The target is a zinc-binding domain-containing protein from Novosphingobium: MARCADGLKIANSIFEAAAWSYSIRLTCKCGHTAVFDPHALWWLFERRGWNGSFVQAKRRFYCSECKKQRSWRFTAITLETCSDPPTISLPMPDEPVWKRAINRFRG

The starting design is a 91-residue minibinder: QVGPHFEAASEEEFRENEEMLERLAELIRNIRDPADRARAERAFREQAETGSARELIRLSREIAAIVERNYGDDPEAMEVLRKYREAYLPN

At the site, a short binder strand pairs with the target backbone from R60 to S64, next to a largely hydrophobic patch. The binder's helices face a surface bearing the basic target residues K29, K58 and R59. All structures and binding changes here come from a model's predictions, and none is measured. Each trial modifies the working design, the best one so far.

Trial 1 combines A8L and M78Q. On the binder strand, A8 rests against target W50, while M78 in helix 4 has no steady partner. With these substitutions, engagement with the target will likely be preserved, and the working design stays. L8 also reaches target F61, but nearby contacts with target I88 and S64 drop away, perhaps cancelling the gain.

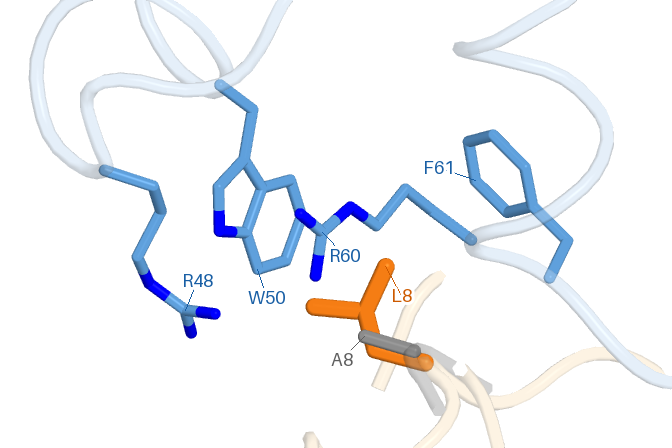
A8L with target R48, W50, R60 and F61, showing the old side chain in gray, the new one in orange and target residues in blue. Dashes in these pictures mark polar contacts in a single prediction; a bond that most other predictions lack is treated as absent in the text.

Trial 2 makes Q47L in helix 2, where Q47 has a backbone hydrogen bond with target K58. The model suggests that affinity stays where it was, so Q47 remains. Leucine keeps the bond, which apparently does not require a glutamine side chain.

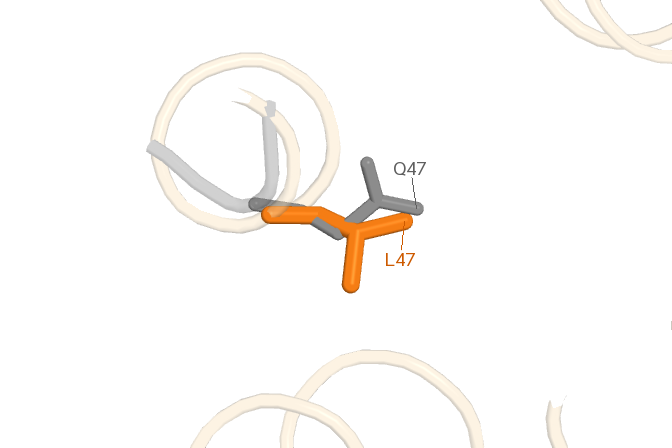
Q47L, with no target residue close enough to be drawn.

Trial 3 brings E7Y, F14Q and P90L. E7 pairs with target Y62, F14 in helix 1 lies against target R59 and R60, and P90 grazes target K29. Together, the substitutions compromise predicted affinity. Y7 keeps the backbone pairing and reaches target C63 and K67, but loses an additional hydrogen bond to Y62. Q14 still meets both arginines, and L90 stays peripheral. No single substitution can be blamed.

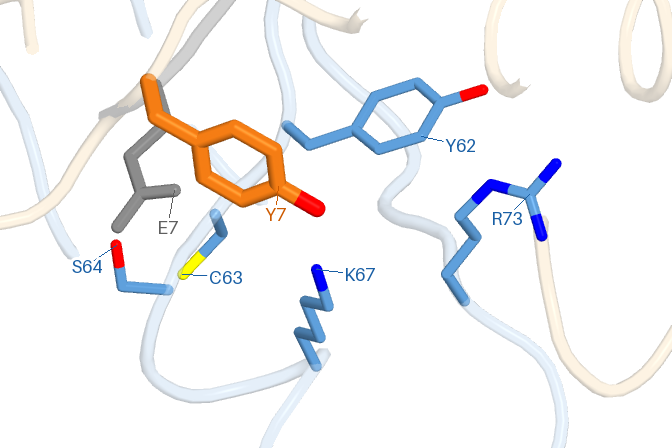
E7Y with target Y62, C63, S64, K67 and R73.

Trial 4 makes F14E alone, replacing the ring that lies on target R59 and R60. Against the working design, this variant loses heavily on predicted affinity, and the model cannot place it with confidence. An acid might seem a natural partner for arginines, but this position probably needs to cover their hydrocarbon stems and flat faces.

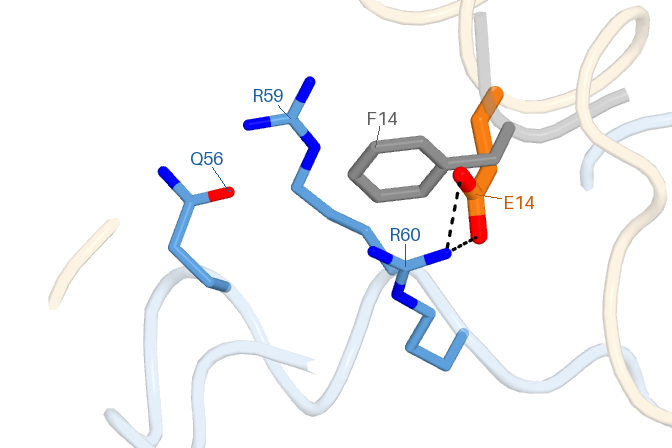
F14E with target Q56, R59 and R60.

Trial 5 tries F14L against the same target arginines. If the binder takes on leucine here, engagement is expected to be impaired. L14 touches both, but binder E11 loses its hydrogen bond to target W50. Hydrophobicity alone seems insufficient, suggesting that an aromatic ring suits the arginines better.

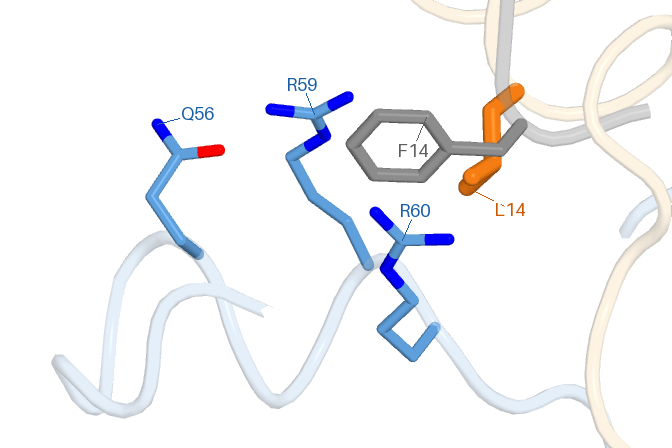
F14L with target Q56, R59 and R60.

Trial 6 makes L56M in helix 3, where leucine touches target T78. The model suggests higher affinity than before, and L56M enters the working design. Methionine extends the contact to target K29 and A76, while binder G51 gains a backbone hydrogen bond to T78. The longer, unbranched chain probably follows this surface more closely.

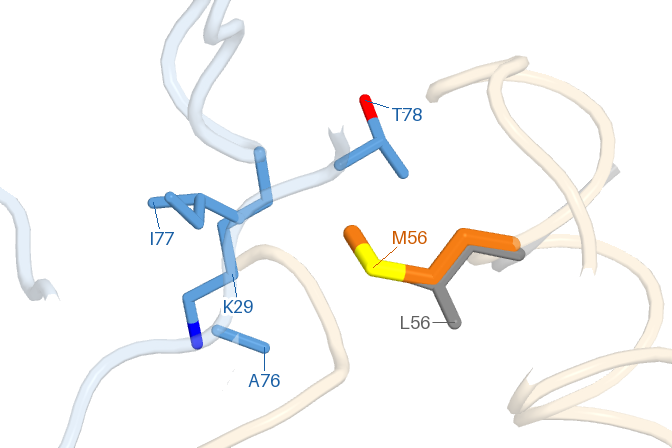
L56M with target K29, A76, I77 and T78.

Trial 7 combines E16D, G51E and L89F. E16 skims target W72, while loop residues G51 and L89 have backbone hydrogen bonds with target T78 and K29, respectively. The set gives a reduced computed affinity. D16 forms a salt bridge with target R73 and F89 keeps its bond, but E51 gives up the T78 bond and sits beside target E80. Repulsion between these acids is a plausible cost.

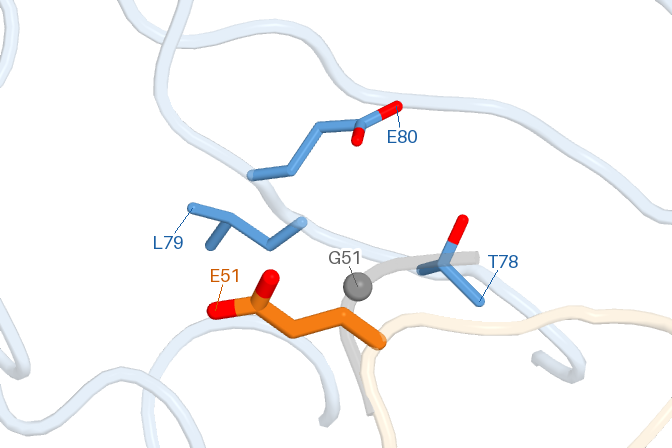
G51E with target T78, L79 and E80.

Trial 8 pairs G3V with Q47N. Loop residue G3 brushes target I88, and Q47 bonds to target K58. The variant ties on predicted affinity and is set aside. V3 settles against target F36 and I88, and N47 keeps the backbone bond. Binder P4 loses its own contact with I88, so the new packing may simply replace the old.

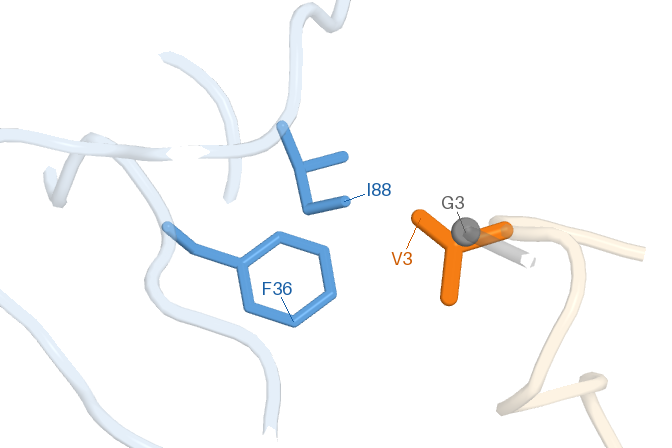
G3V with target F36 and I88.

Trial 9 makes E13I and E18D in helix 1, where the glutamates form salt bridges with target K67 and R59, respectively. With both substitutions, engagement is predicted to weaken. D18 retains its bridge, whereas I13 trades charge pairing for contact with target Y62, R73 and F74. Losing the acid at position 13 may matter, although the binder also loses contacts with target T27, K29 and I88.

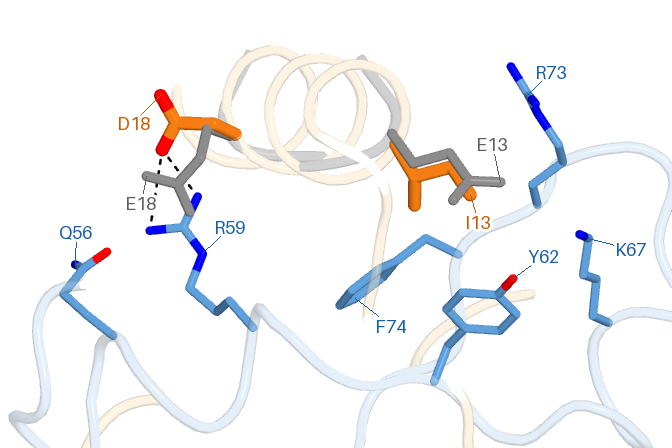
E13I and E18D with target Q56, R59, Y62, K67, R73 and F74.

Trial 10 introduces H5W, E18R and R85A. H5 touches target H32 and pairs with the backbone of target S64, E18 bridges to target R59, and R85 hardly reaches target K29. The model leaves affinity about where it was, and none is kept. W5 reproduces the histidine's contacts, A85 stays marginal, and R18 has no steady partner. The bridge to R59 thus appears dispensable, unless the other changes compensate.

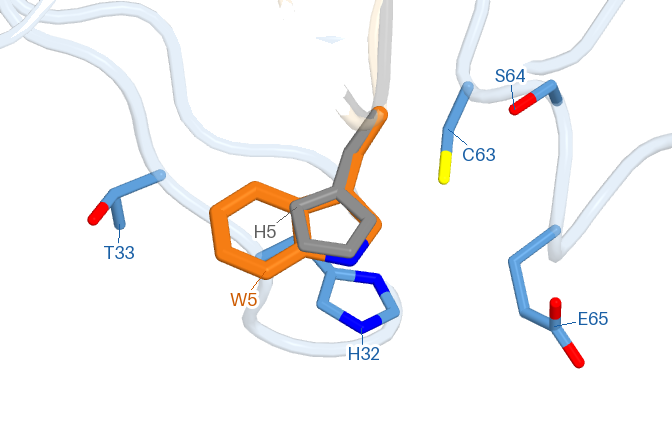
H5W with target H32, T33, C63, S64 and E65.

Trial 11 combines A8G, E13L and E49T. A8 touches target W50, E13 pairs with target K67, and E49 lies at the fringe of target V55 and K58. Introduced together, they lower the modelled affinity. G8 loses W50, T49 remains marginal, and L13 meets target Y62, R73 and F74. A hydrophobic residue at position 13 again accompanies a loss, though glycine could also loosen the binder strand.

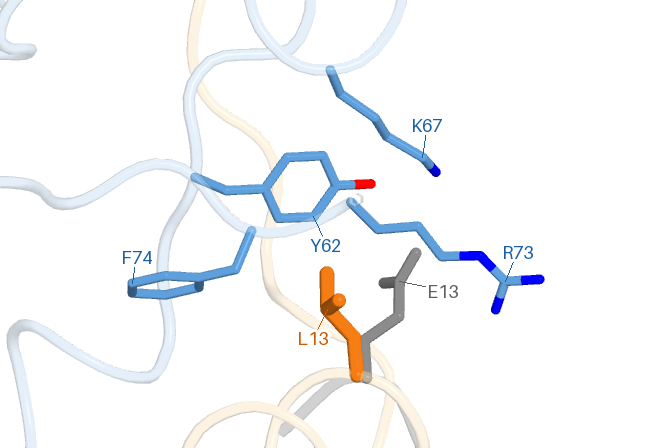
E13L with target Y62, K67, R73 and F74.

Trial 12 makes S52F in the loop before helix 3, where serine lightly touches target T78. The variant loses to the working design on predicted affinity. The ring only grazes target T78 and E80, and backbone bonds vanish from binder G51 to target T78 and from binder A87 to target K29. The added bulk may shift the binder without supplying useful packing.

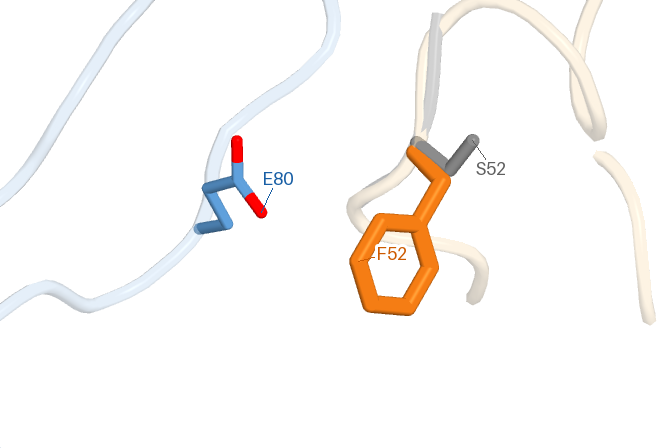
S52F with target E80.

Trial 13 brings F6E, E16A and E86K. On the strand, F6 nestles among target L26, T27, C28, H32, T33, A34, C63 and I77. E16 skims target W72, and E86 has backbone bonds with target K29 and R70. Engagement is expected to be severely impaired, and no reliable bound arrangement emerges. Putting a charge in the phenylalanine's largely nonpolar pocket is the likeliest cause, though F6E is not tested alone.

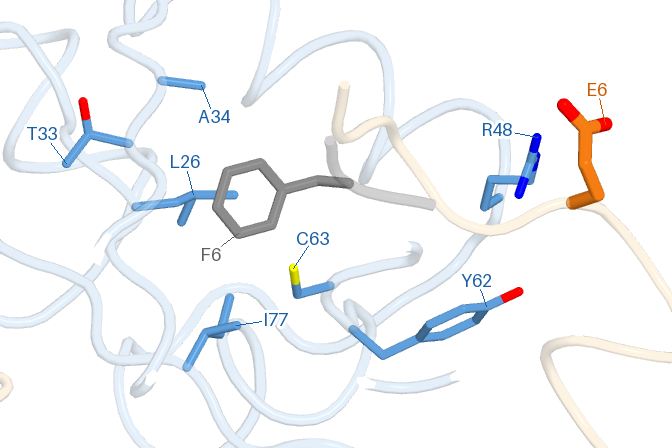
F6E, laid onto the earlier design's pose, with target L26, T33, A34, R48, Y62, C63 and I77.

Trial 14 combines E16K, L21F and K83Q. L21 in helix 1 touches target R59, and K83 in helix 4 leans on target W72, which E16 only brushes. The model suggests lower affinity than before. K16 finds no steady partner, F21 stays on R59, and Q83 exchanges W72 for a hydrogen bond to target R73. Either the lost packing or a positive charge near this basic surface could contribute.

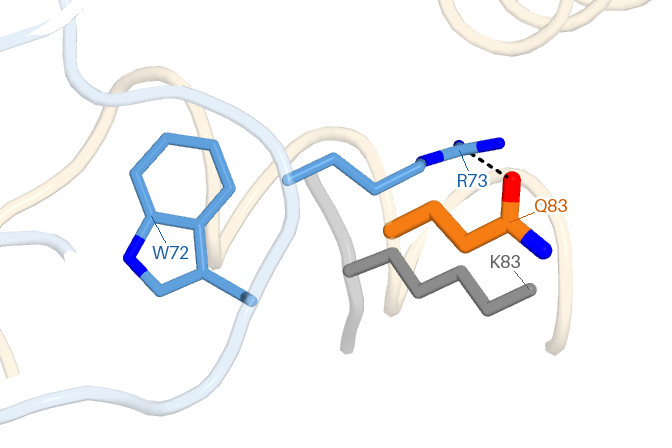
K83Q with target W72 and R73.

Trial 15 pairs E16L with Q47E. E16 is at the edge of target W72, and Q47 has its backbone bond with target K58. The pair gives an improved predicted affinity, and both join the working design. E47 keeps the bond and adds a salt bridge to K58, although binder T50 loses its bond to that lysine. L16 has no steady contact. Since variants with neutral leucine or asparagine at position 47 only tie, the new charge is the likelier explanation, but it is not isolated.

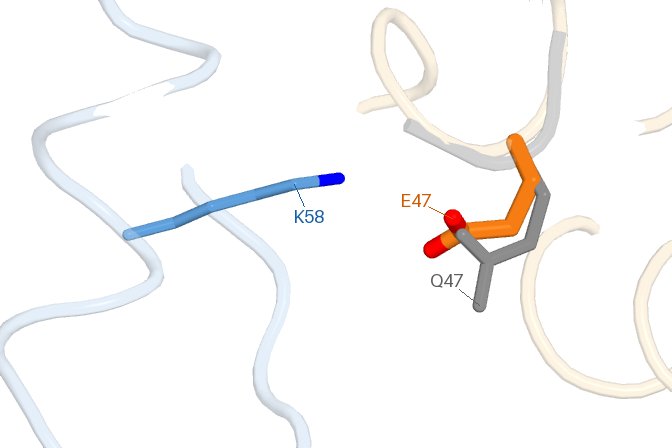
Q47E with target K58.

Trial 16 makes M56K, where methionine now lies across target K29, A76, I77 and T78. This variant loses by a wide margin on computed affinity. K56 gives up that packing and approaches target K58, whose salt bridge with binder E47 disappears, as does the bond from binder G51 to T78. Lysine resembles methionine in length, so its charge is probably what this site rejects.

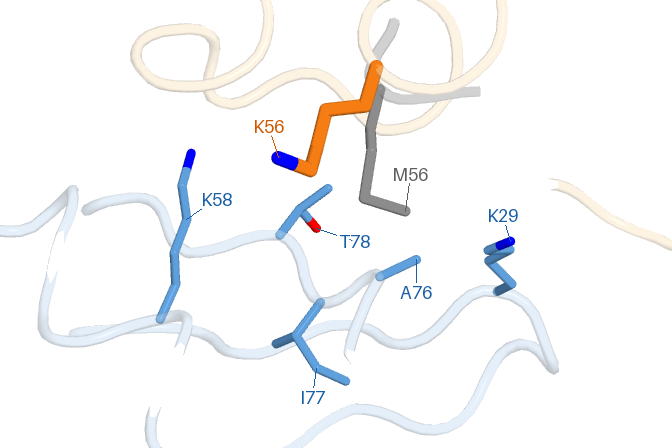
M56K with target K29, K58, A76, I77 and T78.

Trial 17 combines A9L, E13D and F14Y. Just after the strand, A9 pairs with the backbone of target R60, while E13 bridges to target K67 and F14 covers target R59 and R60. With these substitutions, engagement is predicted to be enhanced, and all three are carried forward. L9 keeps the pairing and packs against target R60, Y62 and F74. D13 moves its salt bridge to target R73, and Y14 still covers R59 and R60. The set plausibly gains by adding packing while retaining both acid and ring, though the individual shares are unknown.

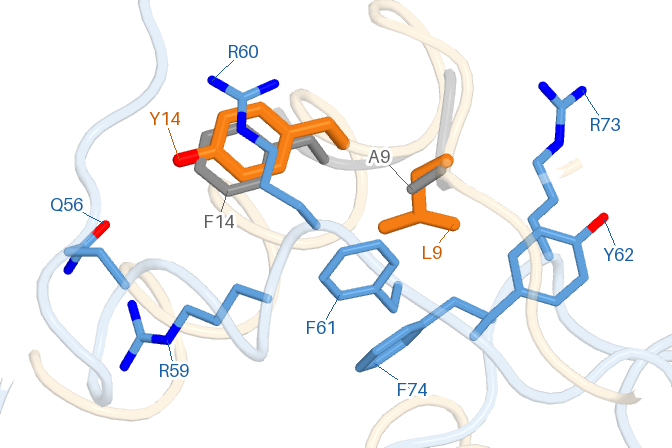
A9L and F14Y with target Q56, R59, R60, F61, Y62, R73 and F74.

The best design overall carries A9L, E13D, F14Y, E16L, Q47E and L56M. Its interface is confidently modelled, and it is predicted to bind far better than the starting design.

Its sequence is: QVGPHFEALSEEDYRLNEEMLERLAELIRNIRDPADRARAERAFREEAETGSAREMIRLSREIAAIVERNYGDDPEAMEVLRKYREAYLPN

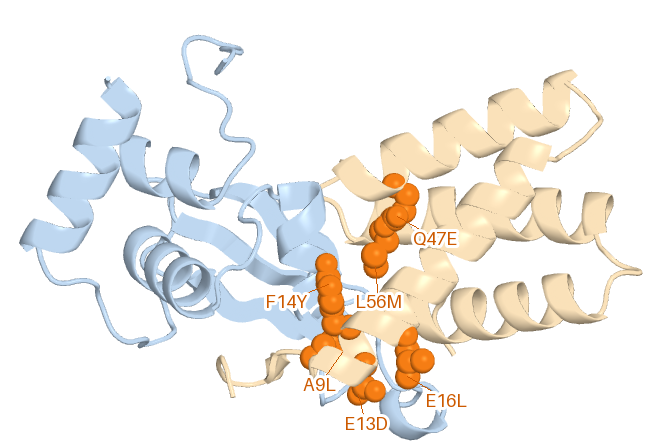
The final complex, with the target in pale blue, the binder in pale orange and side chains that differ from the start as orange spheres.

For this target, the predictions favor a binder whose positions 5, 7 and 9 pair with the backbone of target S64, Y62 and R60, with binder F6 filling the adjoining pocket. Single substitutions give the clearest support to an aromatic ring at binder position 14 and a flexible, nonpolar methionine at 56. Combined substitutions point, less firmly, to leucine at 9 and to acids at 13, facing target K67 or R73, and at 47, facing target K58. The predictions discourage charge at the packing positions 6, 14 and 56, a bulky ring at 52, and possibly an acid at 51 beside target E80. On this basic surface, acids seem most useful where they add a salt bridge and leave the packing intact.